Design review of a minibinder against a Clostridia rubrerythrin diiron-binding domain-containing protein

Target sequence: MFRASEVFAFARAMEEKGRAFYQAMADGARDDKVRRLFERLALEEARHIRDFDELASTAAPYDPPESYPGEYEAYMQALVDSNIFPKDIQPEALAGQIGSDKEALNFAIQLEKEALLFFSGLKNLVSLTETSLIDELLRQERRHLCELHSALEEVQP

Starting binder: GKSREERRRERYARRLRREIRRLIRAIRNGEYDVDGVKEVLADIPDDALLEVFARVMEELKDELKGLSLPVRILVGRALFALMLVNLAERAR

Predicted complex (target, then binder):
């Protein structure tokens, strides 16, 4: 039921939403340094998308162990049925709910912390050869977190 | 009484619901604290995990739908990541 290609497809979709967020925050940024940071983060998320596409095209078949058939799919269905996942994130709608560079930086910090959690979990589901790519993604997300915190301190009075 | 297993599942559902609400409050306050949810998910026995999780997601459905867009994004992604981590750690 659950396949490695499905995990990579979800990871790719998650990275695409992150890229769209960073681009929207860059477009609405008031401080030039904040704008440039978000523009760079958007470009780096686009590189992650290509990394996941490459991984999916070369990955050996992998069926993650389940306690019973269909277990992972059932959990995914429960999340989808909760309506917690927005179907379409419009950059303008998200930007309209973020009122300042400080708020954008705080939201981005939380998003990067979530990414760290996700990639840590993903690392446990990939083969040994794919682990080094995930470790590199983890290092990059930690660097993003540090950069965002530094930017947040510079904007706060 | 009624099944000891059903009472145990109800206790897990109350704990999970409480911790998810705590996560939502933390995210609204600009914080990211997933430890409570992670711990509850890890404590639920394998044969009860799906039922408890699905029950709580259904119980919180309207509350989750009512979150602002930024909070919904963060909560949804956190819950997905926590379930992924939990299932991966249970894998043999």
């Amino acid at each position: 039921m659950f396949r490695a290609s499905e995990v990579f497809a979800f990871a790719r979709a998650m990275e695409e939403k992150g890229r769209a967020f960073y681009q929207a925050m860059a477009d609405g940024a008031r401080d030039d340094k904040v704008r440039r940071l978000f523009e760079r983060l958007a470009l780096e998320e686009a590189r992650h998308i290509r990394d996941f596409d490459e991984l999916a095209s070369t990955a050996a078949p992998y069926d993650p162990p389940e306690s019973y058939p269909g277990e992972y799919e059932a959990y995914m269905q429960a999340l989808v049925d909760s309506n917690i996942f927005p179907k379409d994130i419009q950059p303008e709608a998200l930007a309209g709910q973020i009122g300042s560079d400080k708020e954008a930086l705080n939201f981005a910090i939380q998003l990067e912390k979530e990414a760290l959690l996700f990639f840590s979990g993903l690392k446990n589901l990939v083969s040994l050869t794919e682990t080094s790519l995930i470790d590199e993604l983890l290092r990059q997300e930690r660097r993003h977190l540090c950069e965002l915190h530094s930017a947040l301190e510079e904007v706060q009075p | 009484g009624k099944s000891r297993e059903e009472r145990r599942r109800e206790r897990y559902a109350r704990r999970l619901r409480r911790e998810i609400r705590r996560l939502i409050r933390a995210i609204r306050n600009g914080e990211y604290d997933v430890d409570g949810v992670k711990e509850v998910l890890a404590d639920i026995p394998d044969d009860a995990l799906l039922e408890v999780f699905a029950r709580v997601m259904e119980e919180l459905k309207d509350e989750l739908k009512g979150l602002s867009l930024p909070v919904r994004i963060l909560v949804g992604r956190a819950l997905f990541a926590l379930m992924l981590v939990n299932l991966a750690e249970r894998a043999r």

All structures and binding changes described here are computed predictions, with no measurement behind them.

Trial 1. P70→S/R77→I edits helix 4 of the starting binder, the first template. P70 rests against target L94, Q97, I98 and F107, while R77 lies along target M14 and L111, hydrogen bonds to the M14 backbone and forms a salt bridge with E114. The result is a large predicted loss, and the template stands. The binder can no longer be placed reliably on the target. Removing the proline ring and the arginine's polar links could each matter.

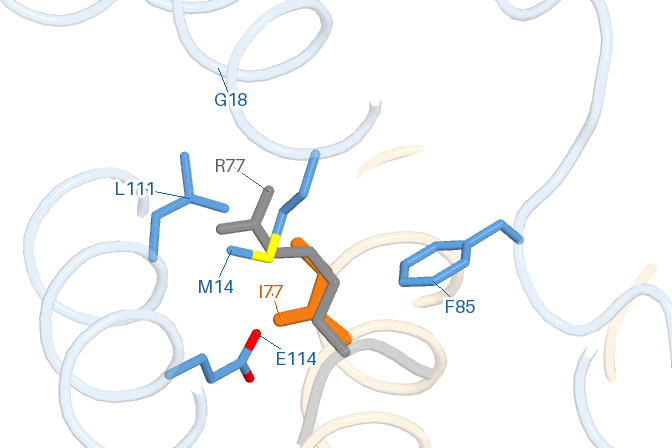
R77→I with target M14, L111 and E114, showing the old side chain in gray, the new one in orange and target residues in blue. In every panel, a dashed line is a polar contact in that particular model; the text counts only contacts that most of the models share.

Trial 2. L50→A/L87→I changes two leucines beside target Y75. In helix 3, L50 touches target A74 and Y75 and makes a backbone hydrogen bond to Y75; in helix 4, L87 meets target Y72 and Y75. The pair is predicted to be helpful and enters the template. A50 only grazes target Y68 and A74, I87 keeps both tyrosines, and binder D46 reaches target S67. The helices may settle more comfortably here, though neither edit can be credited alone.

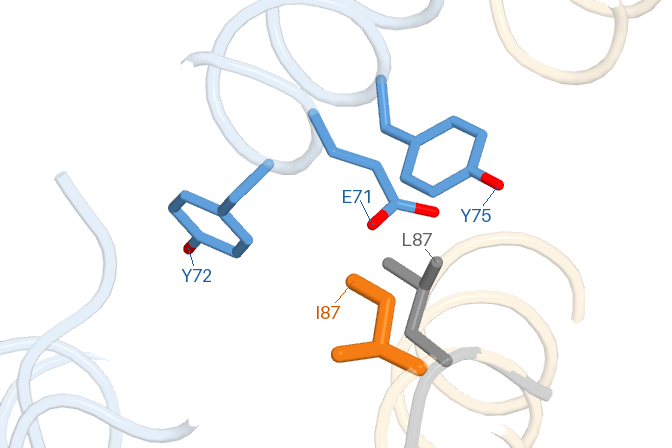
L87→I beside target E71, Y72 and Y75.

Trial 3. L69→P replaces a leucine early in helix 4 that contacts target P86, I89 and L94 and hydrogen bonds through its backbone to target Q97. It is predicted to be harmful and is dropped. Proline touches target I89 and Q97 but loses P86, L94 and the hydrogen bond. Its ring probably fits this nonpolar patch less well than leucine.

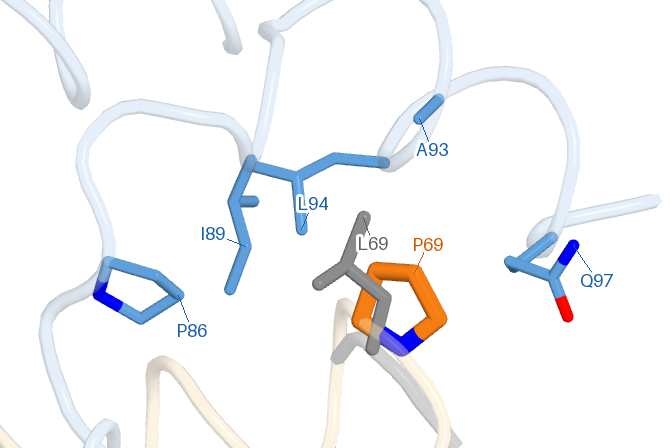
L69→P among target P86, I89, L94 and Q97.

Trial 4. G30→N adds a side chain to a loop glycine that only brushes target Q110. This is a predicted gain, and the template takes it. N30 lies against target N106, while binder M83 loses contact with target M76. A small amide plausibly suits this polar edge and extends the interface.

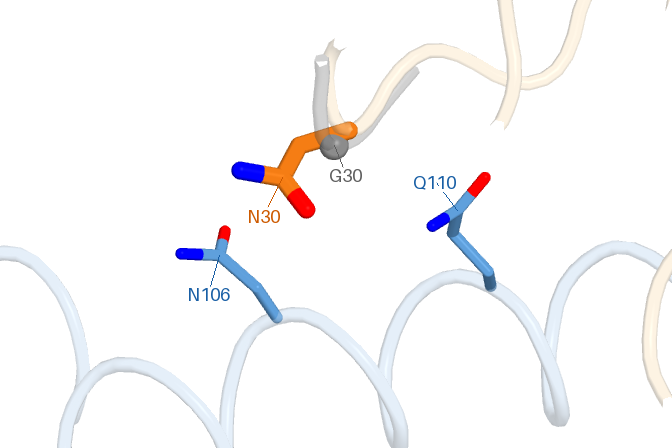
G30→N near target N106 and Q110.

Trial 5. L74→F enlarges a helix 4 residue seated against target F107, Q110 and L111. A large predicted loss follows, so leucine stays. No dependable bound structure emerges, and the likeliest explanation is that a rigid aromatic ring cannot fit the space leucine fills.

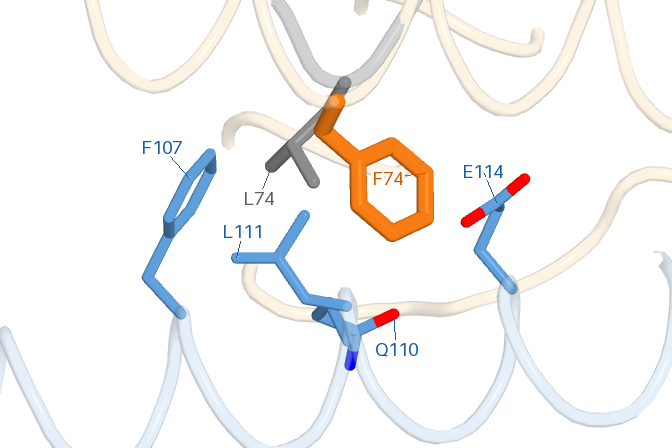
L74→F with target F107, Q110 and L111.

Trial 6. Y32→R/V85→L alters a loop tyrosine lying on target K113 and E114, and a helix 4 valine touching target L117. The pair is predicted to be very harmful and is set aside. R32 retains only target K113, and L85 shifts to target G121. A backbone hydrogen bond to target Q110 passes from binder I27 to E31, and binder R77 loses its salt bridge with target E114. Disturbance around that glutamate may account for the loss.

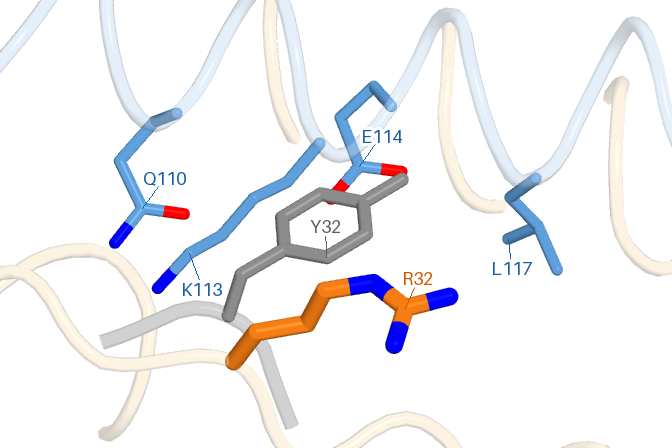
Y32→R beside target Q110, K113 and E114.

Trial 7. P70→Y puts an aromatic side chain where proline meets target L94, Q97 and F107. The predicted loss is large, and the template keeps proline. Tyrosine holds those neighbors, adds target I98 and hydrogen bonds to the L94 backbone, while binder R92 bonds to target N124. These contacts do not explain the result. Proline may matter for shaping the start of helix 4.

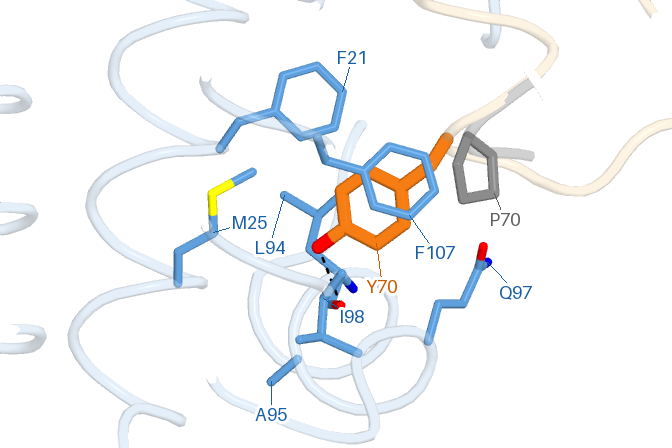
P70→Y among target L94, Q97, I98 and F107.

Trial 8. F53→Q/L69→A removes a helix 3 ring from target Y75, A78 and L79, and shortens the leucine touching target P86 and L94. This is predicted to be harmful and is not kept. Q53 holds only target Y75; A69 touches target I89 and preserves the backbone bond to Q97. Binder R72 and V75 both lose target I84, and R72 loses its bond to the target N83 backbone. Reduced nonpolar coverage at either site could be responsible.

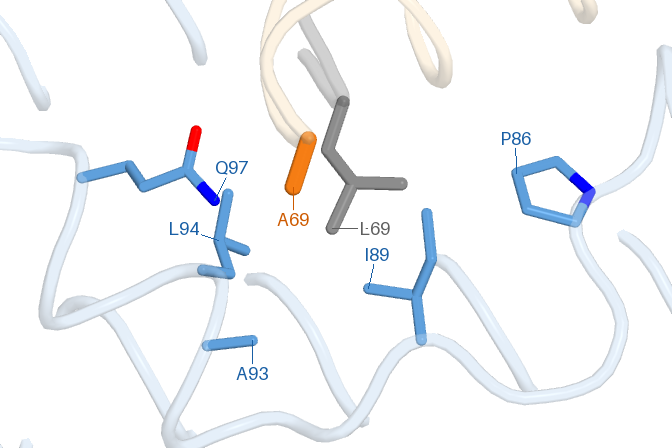
L69→A with target P86, I89, L94 and Q97.

Trial 9. I27→A/A88→R changes a helix 1 residue whose backbone bonds to target Q110, and a helix 4 alanine against target N124 and L125. The outcome is a large predicted loss, leaving the template unchanged. The modelled complex is too uncertain to give contacts. Arginine may crowd the end of helix 4, or the smaller residue at 27 may loosen the binder's fold.

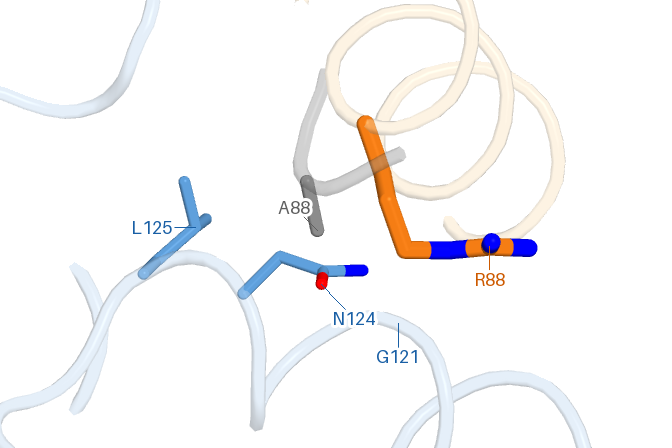
A88→R near target G121, N124 and L125.

Trial 10. L84→I reshapes a helix 4 leucine that reaches target F2, V7, F118, G121, L122 and L125. The edit is predicted to be helpful and is carried forward. Binder I84 touches just target F118 and G121, and binder M83 regains target M76. Isoleucine branches nearer the backbone and may let the helix seat better despite having fewer neighbors.

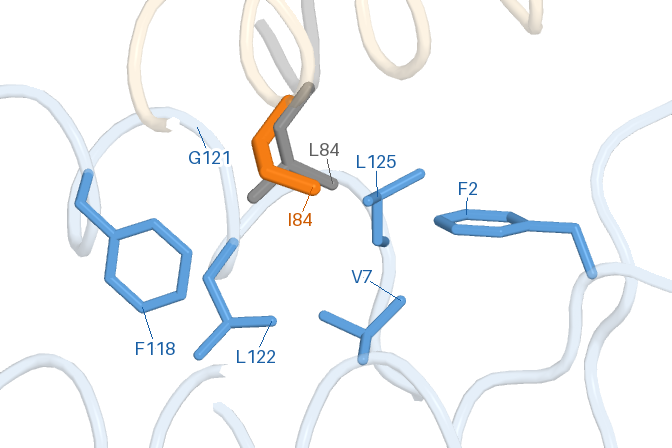
L84→I among target F2, V7, F118, G121 and L125.

Trial 11. L69→W enlarges the leucine that now rests on target P86, A93 and L94. It brings a predicted loss and is discarded. Tryptophan contacts target P86, I89, A93 and Q97 and keeps the backbone bond. However, binder I73 trades target F107 for L94, binder R77 loses its bond to target M14, and binder I87 leaves target Y75. The bulk appears to displace helix 4 along its length.

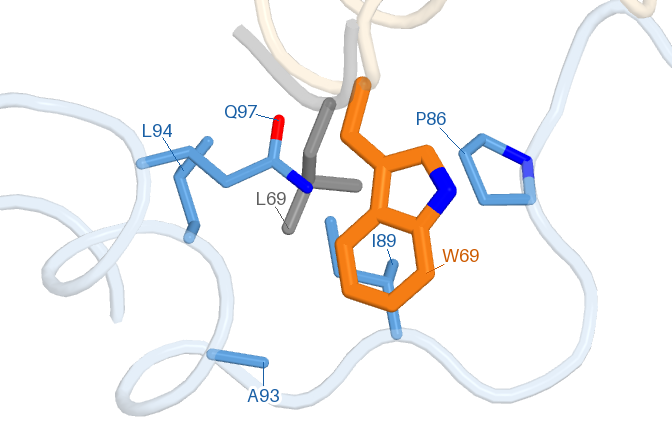
L69→W with target P86, I89, A93 and Q97.

Trial 12. A78→W/A81→R enlarges two helix 4 alanines: A78 scarcely reaches target E114, and A81 sits against target L117 and F118. Together they are predicted to be very harmful, so both alanines remain. W78 covers target K113, E114 and L117, and R81 touches target F118 and forms a salt bridge with E114. Meanwhile binder F80, M83 and I84 lose target F118, M76 and G121, respectively. The larger side chains probably prop the helix away from its nonpolar bed.

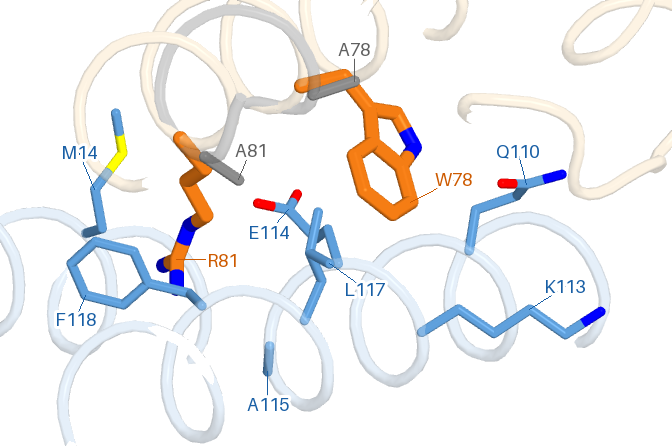
A78→W/A81→R beside target K113, E114, L117 and F118.

Trial 13. E31→K/A81→N reverses the charge of a loop residue skimming target Q110 and puts an amide where alanine meets target L117 and F118. The pair gives a large predicted loss and is dropped. Both positions keep their neighbors, and binder R90 gains polar links to target S67 and E71. Yet binder R77 loses its bond to target M14, and binder F80 and M83 lose target F118 and M76. Crowding at 81 would fit this trial and the previous one, although neither isolates it.

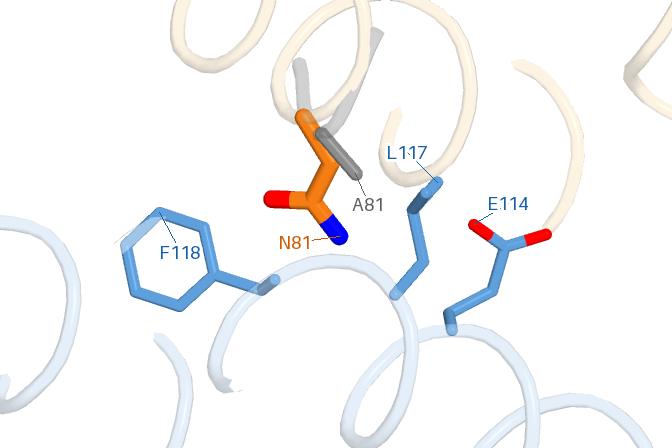
A81→N with target E114, L117 and F118.

Trial 14. F53→L/I73→S shrinks the ring on target Y75, A78 and L79, and a helix 4 isoleucine among target F21, P86, I89 and F107. The change is predicted to be harmless, with no clear gain, so the template stands. L53 keeps target Y75 and A78, while S73 makes only glancing contacts. Binder L69 and R72 both pick up target I89, which may compensate.

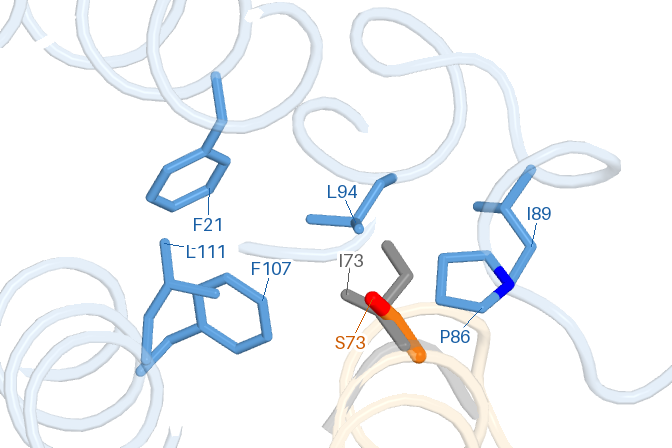
I73→S among target F21, P86, I89 and F107.

Trial 15. N30→F/A88→M places larger nonpolar groups where the loop asparagine meets target N106 and the alanine meets target N124 and L125. This is a predicted loss, and neither edit is retained. Those contacts persist, with F30 adding target E103 and F107, and M88 adding target P64. The contacts offer no clear cause, though greasy bulk may suit these partly polar edges poorly.

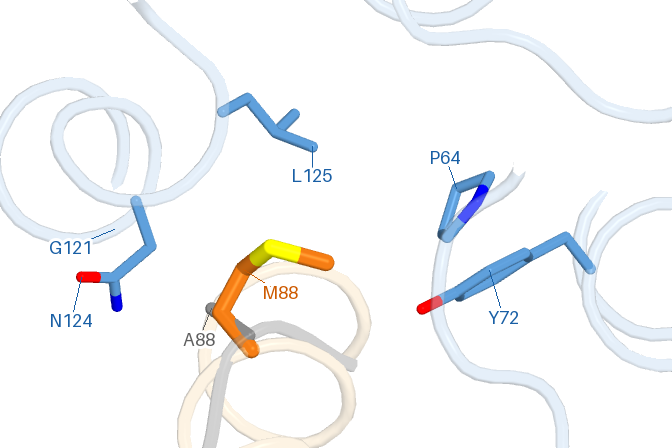
A88→M near target P64, N124 and L125.

Trial 16. A78→P substitutes the alanine lightly touching target E114, midway along helix 4. It is predicted to be very harmful, and alanine stays. Proline only grazes target E114 and L117, but binder L49 and I87 lose target Y75, and binder R77 loses its bond to target M14. Proline cannot donate a helical backbone hydrogen bond and probably bends the helix.

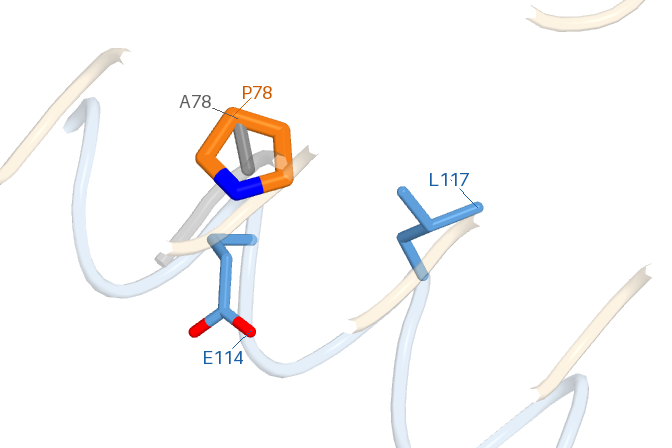
A78→P beside target E114 and L117.

Trial 17. R77→F replaces the arginine that touches target L111, bonds to the M14 backbone and pairs with E114. The edit is predicted to be harmful, so the template keeps arginine. Phenylalanine contacts target F85 and L111 but can make neither polar link. Nonpolar contact alone seems an inadequate substitute here.

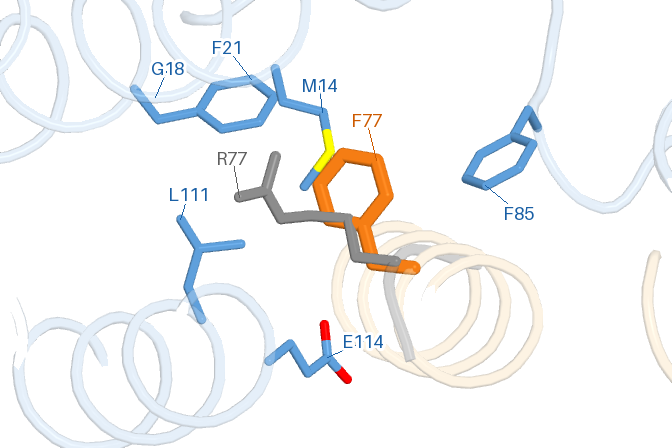
R77→F with target M14, F85, L111 and E114.

The best design carries G30→N/L50→A/L84→I/L87→I. It is a large predicted gain over the start, and its interface is modelled with confidence.

Final binder: GKSREERRRERYARRLRREIRRLIRAIRNNEYDVDGVKEVLADIPDDALAEVFARVMEELKDELKGLSLPVRILVGRALFALMIVNIAERAR

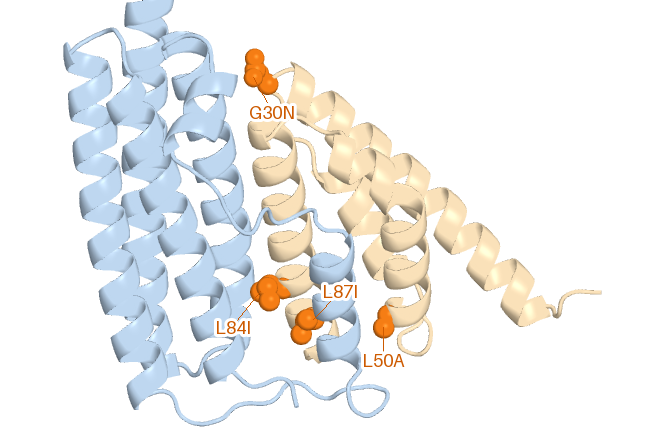
The final complex, with the target in pale blue, the binder in pale orange and side chains that differ from the start as orange spheres.

The predictions favor a binder whose helix 4 lies unbroken along the target's nonpolar surface. Near its start, they prefer L69 against target P86 and L94, P70 against target L94 and F107, and L74 against target F107 and L111. In the middle, R77 supplies polar links to target M14 and E114, alanines at 78 and 81 appear to allow a close approach, and F80, never edited, covers target F10, M14, M76, L79 and F118. Toward the end, isoleucine is favored at 84, as is I87 together with A50, while larger residues at 88 appear only in losing pairs.

Outside that helix, the predictions favor asparagine at binder position 30 beside target N106. On the weaker evidence of paired edits, they also favor Y32 and a nonpolar residue at 53 facing target Y75, and they tolerate serine at 73 alongside L53. They argue against aromatic bulk at 69, 70 and 74, proline at 69 or 78, and a nonpolar replacement for R77. Extra contacts alone are a poor guide to predicted binding, especially when they come at the expense of contacts elsewhere along helix 4.